# Nanobody mutations against Thermoflavifilum ribosomal RNA large subunit methyltransferase H

Target sequence: MRIVIWAIAKKTAPGLEEAISEYEERLNRFIPMHTELIPPAQPTTDFQAARRIEADRVLQRLREKDYLVLLDEHGKAFSTSEWAAWMTERQMENISRLIFLIGGAYGVDKQLKQKARLMISLSRLTFPHQLARLILTEQLYRVFTILHHQPYHHES

Starting nanobody, numbered sequentially along the chain: QVQLQESGGGLVQAGGSLRLSCAASGTTLRFNIVGWYRQAPGKERELVAGILPGGATIYADSVKSRFTISRDNAKNTVYLQMNSLKPEDTAVYYCAALDFERAGAEYWGQGTQVTVSS

Here is the predicted structure of the unmutated complex.
């Protein structure tokens, strides 16, 4: 199993690249992972059509053994220990790619919600949406430090 | 119960400096994502600076090189050092913490006023 982060964005948010790269490097010591940017829809006032275009781009990339997780403010909020237990279960399944999708400015179409195996919320905090990748990558690293009994979360 | 207490705001002349403090009880800031936000009258709240549990820091472009976020783990306190202050930095400044041990619970301080006179 490998971890893939899909972000609907043209480019990485300015000023975050170094921090994201640091956590991606740390996470890659535990499990193969990478990030892919999926092009957003062109600017429009027809938000439903934009969501469908972006959903089609995601669906074209999905494969049979993929496990799709959506980041959504209305998703389940896990404690770090719940995340660790959940991750252990996923590593014991026949999953090729564990995919975390960060949606674009228009939100996520119903087709993707129906394909997702889980919807999660990282926070209801008013952090800028562009921080979602950094927060997700840090949280995944924290989970793996717990699974591998390394100091980072609640050091003794 | 989690409480965040901001302090260090006030009136300062342009070009001056202030240090804001965010002291916490009921949570350990070392394990949280902590951010300083500001809200000027009639404007939306914006992130100014953030610090992650591993020590990585982020800054808004408008405050880059002038502001420094730091954490004192022994005092369970996060600071915002604000140098070369400008009138456009005038706002209420809020400390916020994201506690992943509590499933991403958000905690906010009450805010501290910063006023920069020309």
């Amino acid at each position: 199993m490998r971890i893939v982060i899909w972000a609907i964005a043209k480019k990485t948010a300015p000023g975050l690249e170094e921090a994201i790269s640091e956590y991606e490097e740390r996470l890659n010591r535990f499990i193969p992972m990478h990030t892919e940017l999926i092009p957003p829809a062109q600017p429009t006032t027809d938000f439903q059509a934009a969501r469908r275009i972006e959903a089609d781009r995601v669906l074209q990339r999905l494969r049979e053994k993929d496990y799709l997780v959506l980041l959504d403010e209305h998703g389940k909020a896990f404690s770090t220990s719940e995340w660790a237990a959940w991750m252990t279960e996923r590593q014991m399944e026949n999953i090729s790619r564990l995919i975390f999708l960060i949606g674009g400015a228009y939100g996520v179409d119903k087709q993707l919600k129906q394909k997702a195996r889980l919807m999660i919320s990282l926070s209801r905090l008013t952090f800028p949406h562009q921080l979602a990748r950094l927060i997700l990558t840090e949280q995944l690293y924290r989970v793996f430090t717990i699974l591998h009994h390394q100091p980072y979360h609640h050091e003794s | 119960q989690v409480q965040l207490q901001e302090s260090g705001g006030g009136l300062v002349q342009a070009g001056g400096s202030l240090r804001l403090s965010c002291a916490a009880s009921g949570t350990t800031l070392r394990f949280n994502i902590v951010g300083w936000y500001r809200q000027a009258p009639g404007k939306e709240r914006e992130l100014v600076a953030g610090i992650l549990p591993g020590g990585a820091t982020i800054y808004a472009d408008s405050v880059k090189s002038r502001f420094t976020i730091s954490r004192d783990n022994a005092k369970n306190t996060v600071y915002l050092q604000m140098n070369s202050l400008k009138p456009e930095d005038t706002a209420v400044y809020y400390c916020a913490a994201l506690d992943f041990e509590r499933a991403g619970a958000e905690y906010w301080g009450q805010g501290t006023q910063v006023t920069v006179s020309s």

The structures and binding effects described here are plausible, but all were computed and none measured.

## Round 1: Tyr52, Leu100, Asp101 and Asp106

With tyrosine in place of Leu52, leucine in place of Phe100 and aspartate in place of both Glu101 and Glu106, predicted binding was much weaker than for the parent sequence, here the starting nanobody. No reliable pose emerged. In the parent, CDR2's Leu52 lay against target Tyr23, Leu134 and Glu138, and CDR3's Phe100 against target Ile135 and Gln139. The glutamates hydrogen-bonded to target His154, Ser123 and Arg124, which shorter aspartates may have struggled to reach.

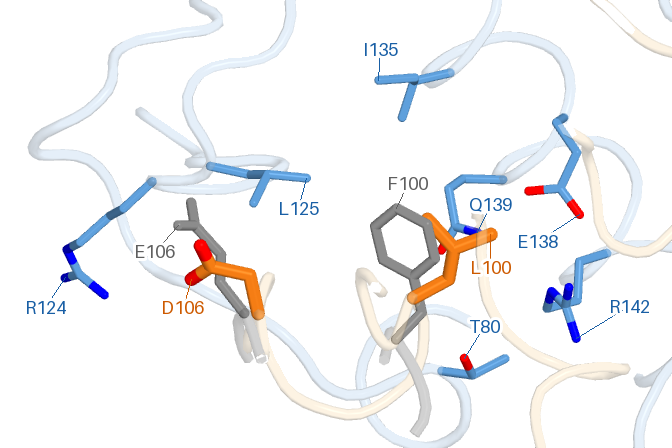
Asp106 and Leu100 overlaid on the parent's pose near target Arg124, Ile135 and Gln139, with old side chains gray, new ones orange and target residues blue. Dashes in these pictures mark polar contacts in a single prediction; only those that persist from model to model count as bonds in the text.

## Round 2: Met33, Lys53, Phe54 and Asp100

Given methionine in place of Ile33, lysine in place of Pro53, phenylalanine in place of Gly54 and aspartate in place of Phe100, predicted binding dropped. The variant could not be placed with confidence. CDR1's Ile33 had rested on target Phe127 and Ile135, Pro53 on target Glu138 and Tyr152, and Gly54's backbone had hydrogen-bonded to target Tyr23. Putting a charge beside the target's nonpolar Ile135 was one possible cost.

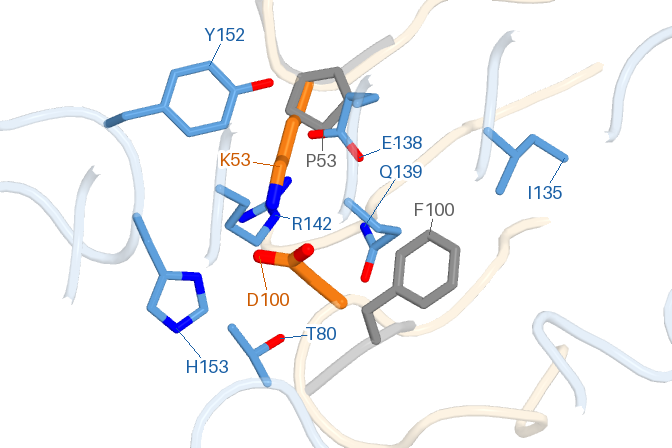
Asp100 and Lys53 overlaid on the parent's pose near target Ile135, Glu138 and Tyr152.

## Round 3: Ser30, Trp31 and Val53

The likely effect of serine in place of Arg30, tryptophan in place of Phe31 and valine in place of Pro53 was much weaker predicted binding. The pose was uncertain. Arg30 had made no lasting contact, whereas Phe31 had touched target His154 and hydrogen-bonded through its backbone to target Arg142. A larger ring there, or the loss of proline's rigidity, may have unsettled the loops.

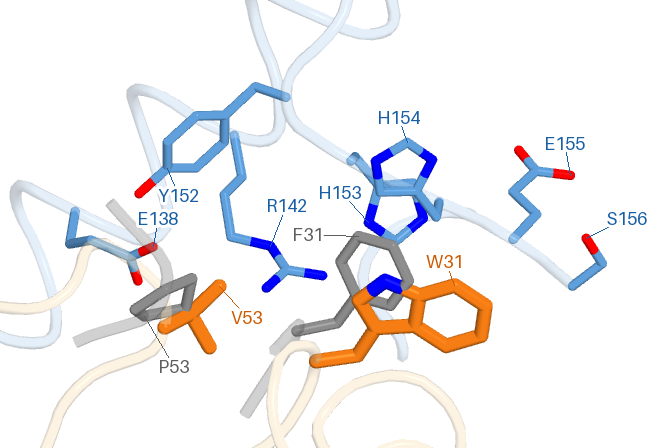
Trp31 and Val53 near target Glu138, Arg142, Tyr152 and His154.

## Round 4: Arg54, Tyr98, Arg101 and Ile104

Once arginine in place of both Gly54 and Glu101, tyrosine in place of Leu98 and isoleucine in place of Gly104 were introduced, the modelled interaction weakened sharply. No dependable pose resulted. Leu98 had sat against target Ser123 and Phe127, while Gly104 only grazed the target. Arg101 reversed a charge near target Arg142, so repulsion was plausible.

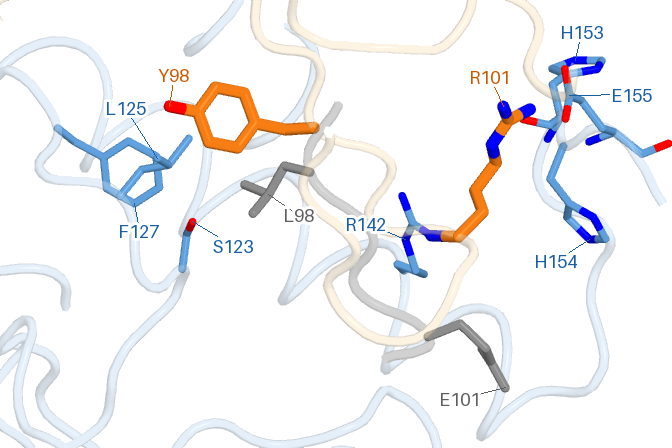
Tyr98 and Arg101 near target Ser123, Phe127, Arg142 and His154.

## Round 5: Arg101, Gly103 and Asp106

With arginine in place of Glu101, glycine in place of Ala103 and aspartate in place of Glu106, predicted binding was far weaker than for the parent sequence. The model settled on no pose. These CDR3 mutations put at risk both glutamates' hydrogen bonds and Ala103's packing against target Ala77 and Phe78, but their effects could not be separated.

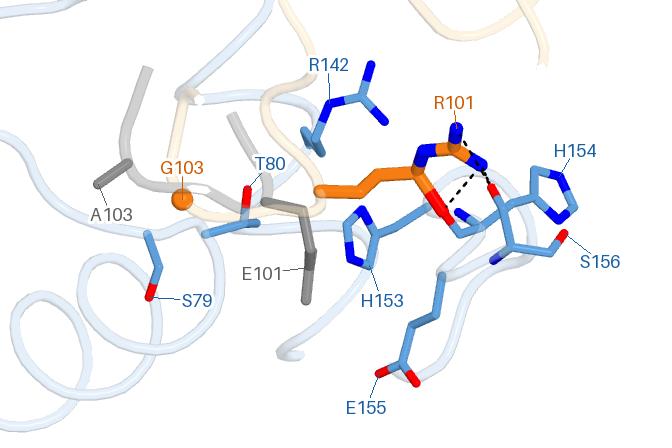
Arg101 and Gly103 near target Ser79, Thr80, Arg142 and His154.

## Round 6: Met33, Phe53 and Leu100

Given methionine in place of Ile33, phenylalanine in place of Pro53 and leucine in place of Phe100, computed binding fell steeply. The placement was again unreliable. Ile33 and Phe100 had both met target Ile135. Their replacements were also nonpolar, which suggested that shape mattered here, although losing Pro53 could equally have been responsible.

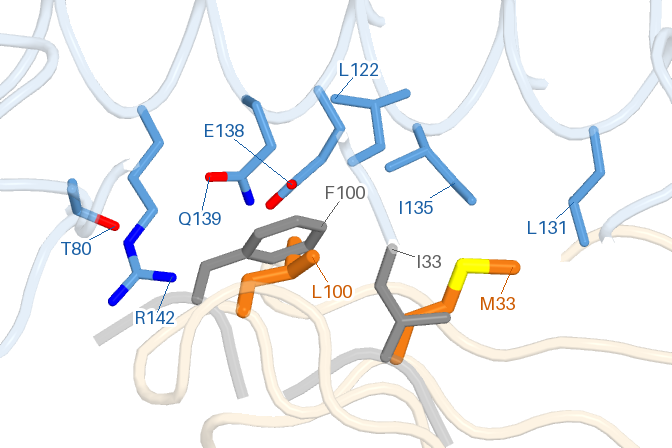
Leu100 and Met33 near target Leu131, Ile135 and Gln139.

## Round 7: Arg57, Phe58 and Tyr100

The likely effect of arginine in place of Thr57, phenylalanine in place of Ile58 and tyrosine in place of Phe100 was stronger predicted binding. Tyr100 kept its packing against target Ile135 and Gln139 and its backbone hydrogen bond with target Thr80. It added a bond to the backbone of target Leu122, presumably through its hydroxyl. In CDR2, Phe58 retained target Leu16 and traded Leu134 for Leu131, while position 57 still made no steady contact. All three were carried into the new parent sequence.

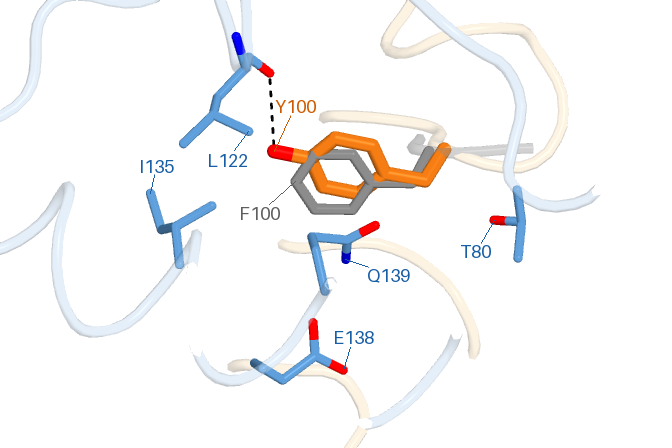
Tyr100 among target Thr80, Leu122, Ile135 and Gln139.

## Round 8: Leu31, Leu33, Leu53 and Tyr98

Once leucine in place of each of Phe31, Ile33 and Pro53 and tyrosine in place of Leu98 were introduced, the predicted interaction weakened. Leu31 lost the backbone bond to target Arg142. Position 33 moved from target Ile135 to Phe127, and position 53 from target Glu138 to His154. Tyr98 left target Phe127 and hydrogen-bonded to the target backbone at Leu122 and Ser123, while Glu101 gained a bond to target Thr80. The new bonds apparently did not repay the lost contacts.

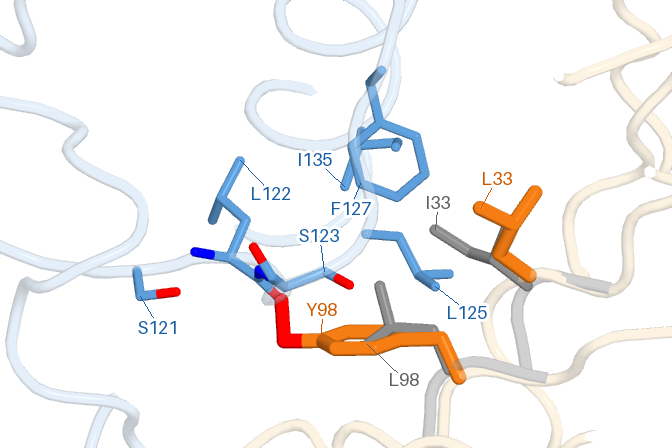
Tyr98 and Leu33 near target Leu122, Ser123, Phe127 and Ile135.

## Round 9: Gly52, Glu54 and Phe100

With glycine in place of Leu52, glutamate in place of Gly54 and phenylalanine in place of Tyr100, predicted binding was much weaker than for the parent sequence. No trustworthy pose was found. Glycine removed the side chain that had covered target Leu134 and Glu138, and phenylalanine lacked the hydroxyl for target Leu122. Since the starting design had bound in the model with Phe100, the CDR2 mutations probably contributed.

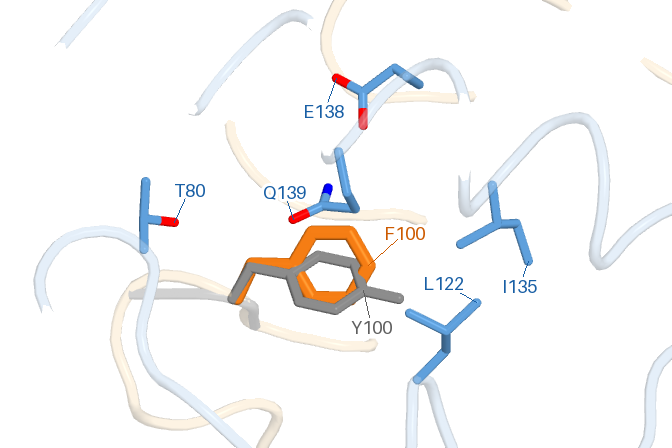
Phe100 overlaid on the parent's pose near target Thr80, Leu122 and Ile135.

## Round 10: Lys30, Val56 and Leu106

Given lysine in place of Arg30, valine in place of Ala56 and leucine in place of Glu106, predicted binding stayed about level. Position 30 remained peripheral, while Val56 in CDR2 gained packing against target Ala19 and Leu134. Leu106 gave up hydrogen bonds to target Ser123 and Leu125 but still leaned on Leu125, now joined by framework Tyr37. Nonpolar gains may have offset polar losses. The parent sequence was retained.

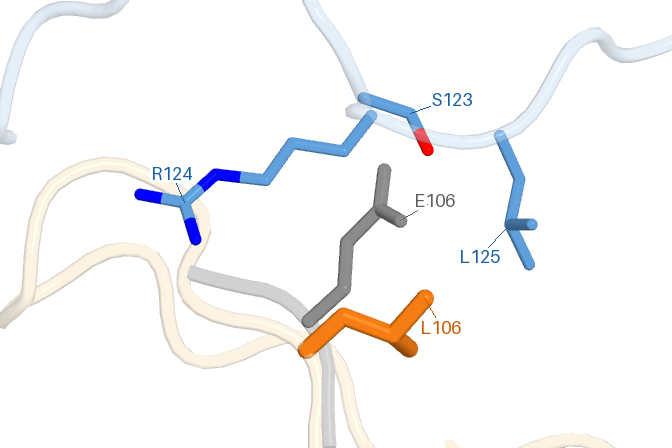
Leu106 beside target Ser123, Arg124 and Leu125.

## Round 11: Leu54 and Leu96

The likely effect of leucine in place of both Gly54 and Ala96 was stronger computed binding. Gly54 had only brushed target Tyr23 and Tyr152. Leu54 nestled against target Tyr23, Arg26, Tyr141 and His153, with a backbone hydrogen bond to Tyr23. At the base of CDR3, Leu96 reached target Leu125, where alanine had made no steady contact. Both probably buried more nonpolar surface, and both entered the parent sequence.

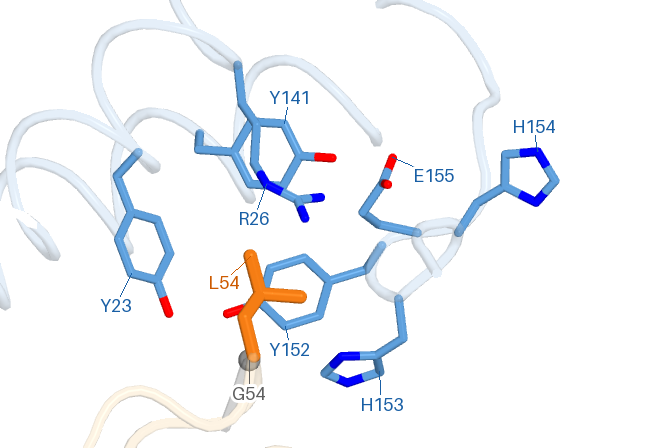
Leu54 among target Tyr23, Arg26, Tyr141 and His153.

## Round 12: Gln54, Leu100 and Thr101

Once glutamine in place of Leu54, leucine in place of Tyr100 and threonine in place of Glu101 were introduced, the modelled interaction weakened greatly. The pose shifted, and Pro53 left target Glu138 and Tyr152. Gln54 packed only against target Tyr23 and Tyr152. Leu100 lost the hydrogen bonds to target Thr80 and Leu122, and neutral Thr101 could not keep the salt bridge Glu101 had made with target Arg142. New contacts with the target's C-terminal tail evidently did not compensate.

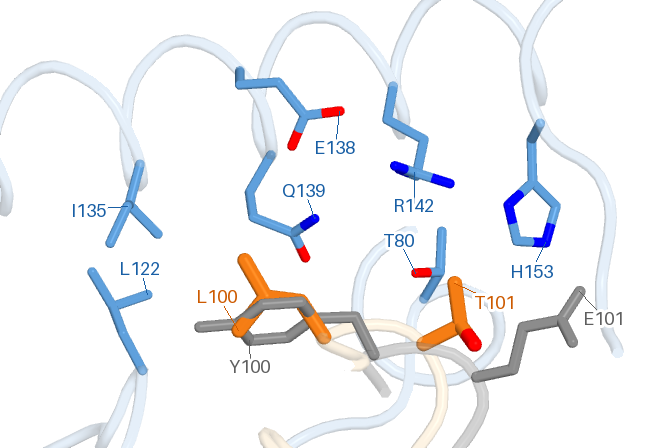
Leu100 and Thr101 near target Thr80, Leu122, Ile135 and Arg142.

## Round 13: Leu33, Tyr52 and Val54

With leucine in place of Ile33, tyrosine in place of Leu52 and valine in place of Leu54, predicted binding was far weaker than for the parent sequence. The pose was unresolved. Tyrosine may have been too bulky for Leu52's seat among target Tyr23, Leu134 and Glu138, and valine too short to match Leu54's contacts.

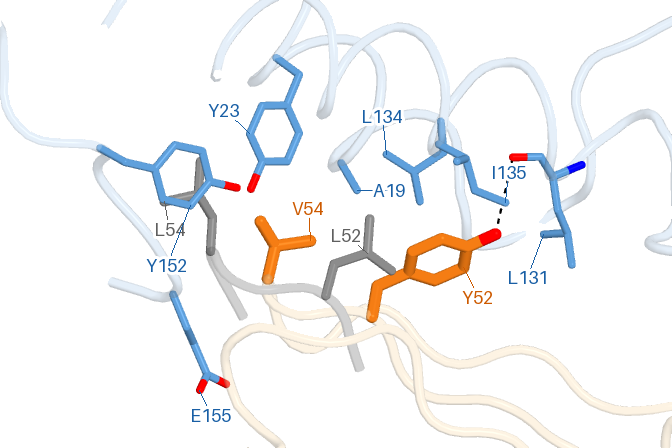
Val54 and Tyr52 near target Tyr23, Leu134 and Tyr152.

## Round 14: Lys30, Trp31, Lys54 and Ile100

Given lysine in place of both Arg30 and Leu54, tryptophan in place of Phe31 and isoleucine in place of Tyr100, computed binding dropped sharply. No convincing pose appeared. Lysine put a positive charge where Leu54 had touched target Arg26, isoleucine lacked Tyr100's ring and hydroxyl, and tryptophan enlarged a residue lying against target Tyr152. Any of these could have contributed.

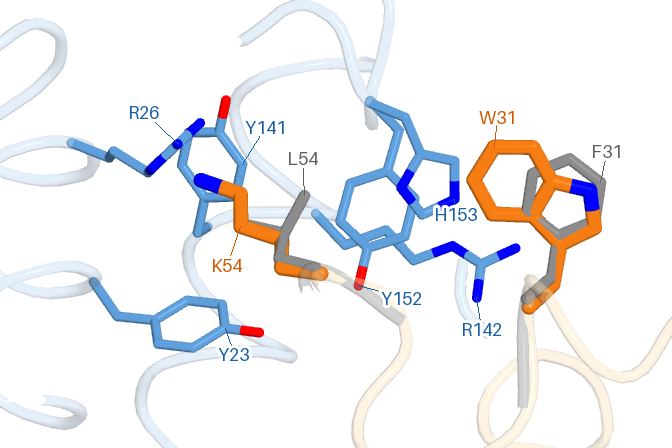
Lys54 and Trp31 overlaid on the parent's pose near target Tyr23, Arg26, Arg142 and Tyr152.

## Round 15: Tyr30, Glu31 and Ile58

The likely effect of tyrosine in place of Arg30, glutamate in place of Phe31 and isoleucine in place of Phe58 was weaker predicted binding. Glu31 kept the backbone bond to target Arg142 but lost the packing against target Tyr152, perhaps the main cost. The other contacts did not explain the decline: Tyr30 gained target His154, and Ile58 touched target Leu134 as well as Leu16 and Leu131.

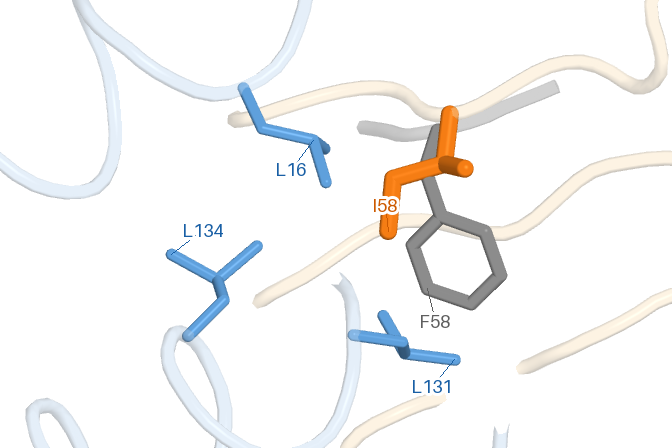
Ile58 beside target Leu16, Leu131 and Leu134.

## Round 16: Val33, Lys51, Gly103 and Ala104

Once valine in place of Ile33, lysine in place of Ile51, glycine in place of Ala103 and alanine in place of Gly104 were introduced, the predicted interaction strengthened. In CDR2, Lys51 formed a salt bridge with target Glu155, which isoleucine could not offer. Leu54 gained a backbone bond to target Glu138, and Phe58 reached target Pro128. Val33 loosened from target Ile135, Gly103 only skimmed target Ala77, Phe78 and Ser79, and Ala104 remained marginal. The salt bridge was a plausible source of the gain, though untested alone. All four mutations were kept.

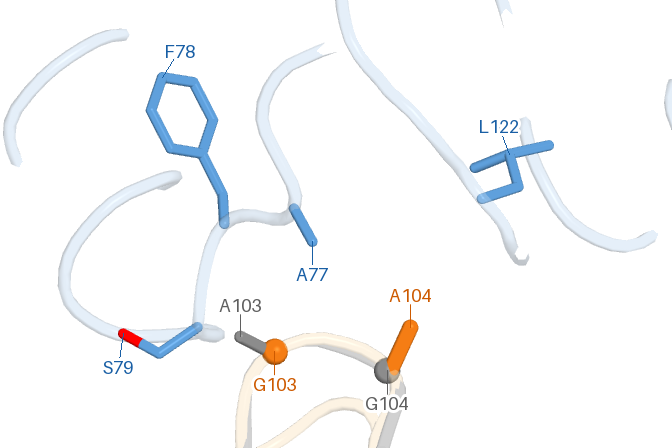
Gly103 and Ala104 near target Ala77, Phe78, Ser79 and Leu122.

## The resulting design

The best design combined the mutations of rounds 7, 11 and 16. Its modelled interface was confident, and its predicted binding far stronger than the starting nanobody's.

Final sequence: QVQLQESGGGLVQAGGSLRLSCAASGTTLRFNVVGWYRQAPGKERELVAGKLPLGARFYADSVKSRFTISRDNAKNTVYLQMNSLKPEDTAVYYCLALDYERGAAEYWGQGTQVTVSS

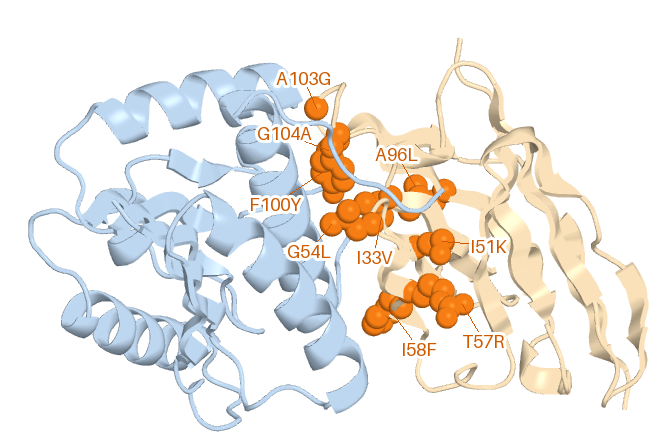
The final complex, with the target pale blue, the binder pale orange and side chains that differ from the start as orange spheres.

## What this target wanted from a binder

The predictions favored nonpolar CDR2 side chains against the target's helices: Leu52 on Leu134 and Glu138, Pro53 on Glu138 and Tyr152, Leu54 on Tyr23, Arg26 and Tyr141, and Phe58 on Leu16, Pro128 and Leu131. In CDR3 they favored Tyr100, which combined packing with hydrogen bonds to target Thr80 and Leu122, along with Leu96 and Leu98 on target Leu125 and Phe127.

Complementary charges completed the modelled interface. Glu101 paired with target Arg142, and Lys51 and framework Arg71 with target Glu155. CDR1's Phe31 bonded through its backbone to target Arg142 and rested on target His154.

The predictions argued against charged or polar side chains at binder position 54, nonaromatic ones at 100, and replacing Phe31, Leu52, Pro53, Leu98 or Glu101. Positions 30, 33, 56, 103 and 106 tolerated at least one substitution. Because every round combined mutations, these preferences for individual positions remained inferences.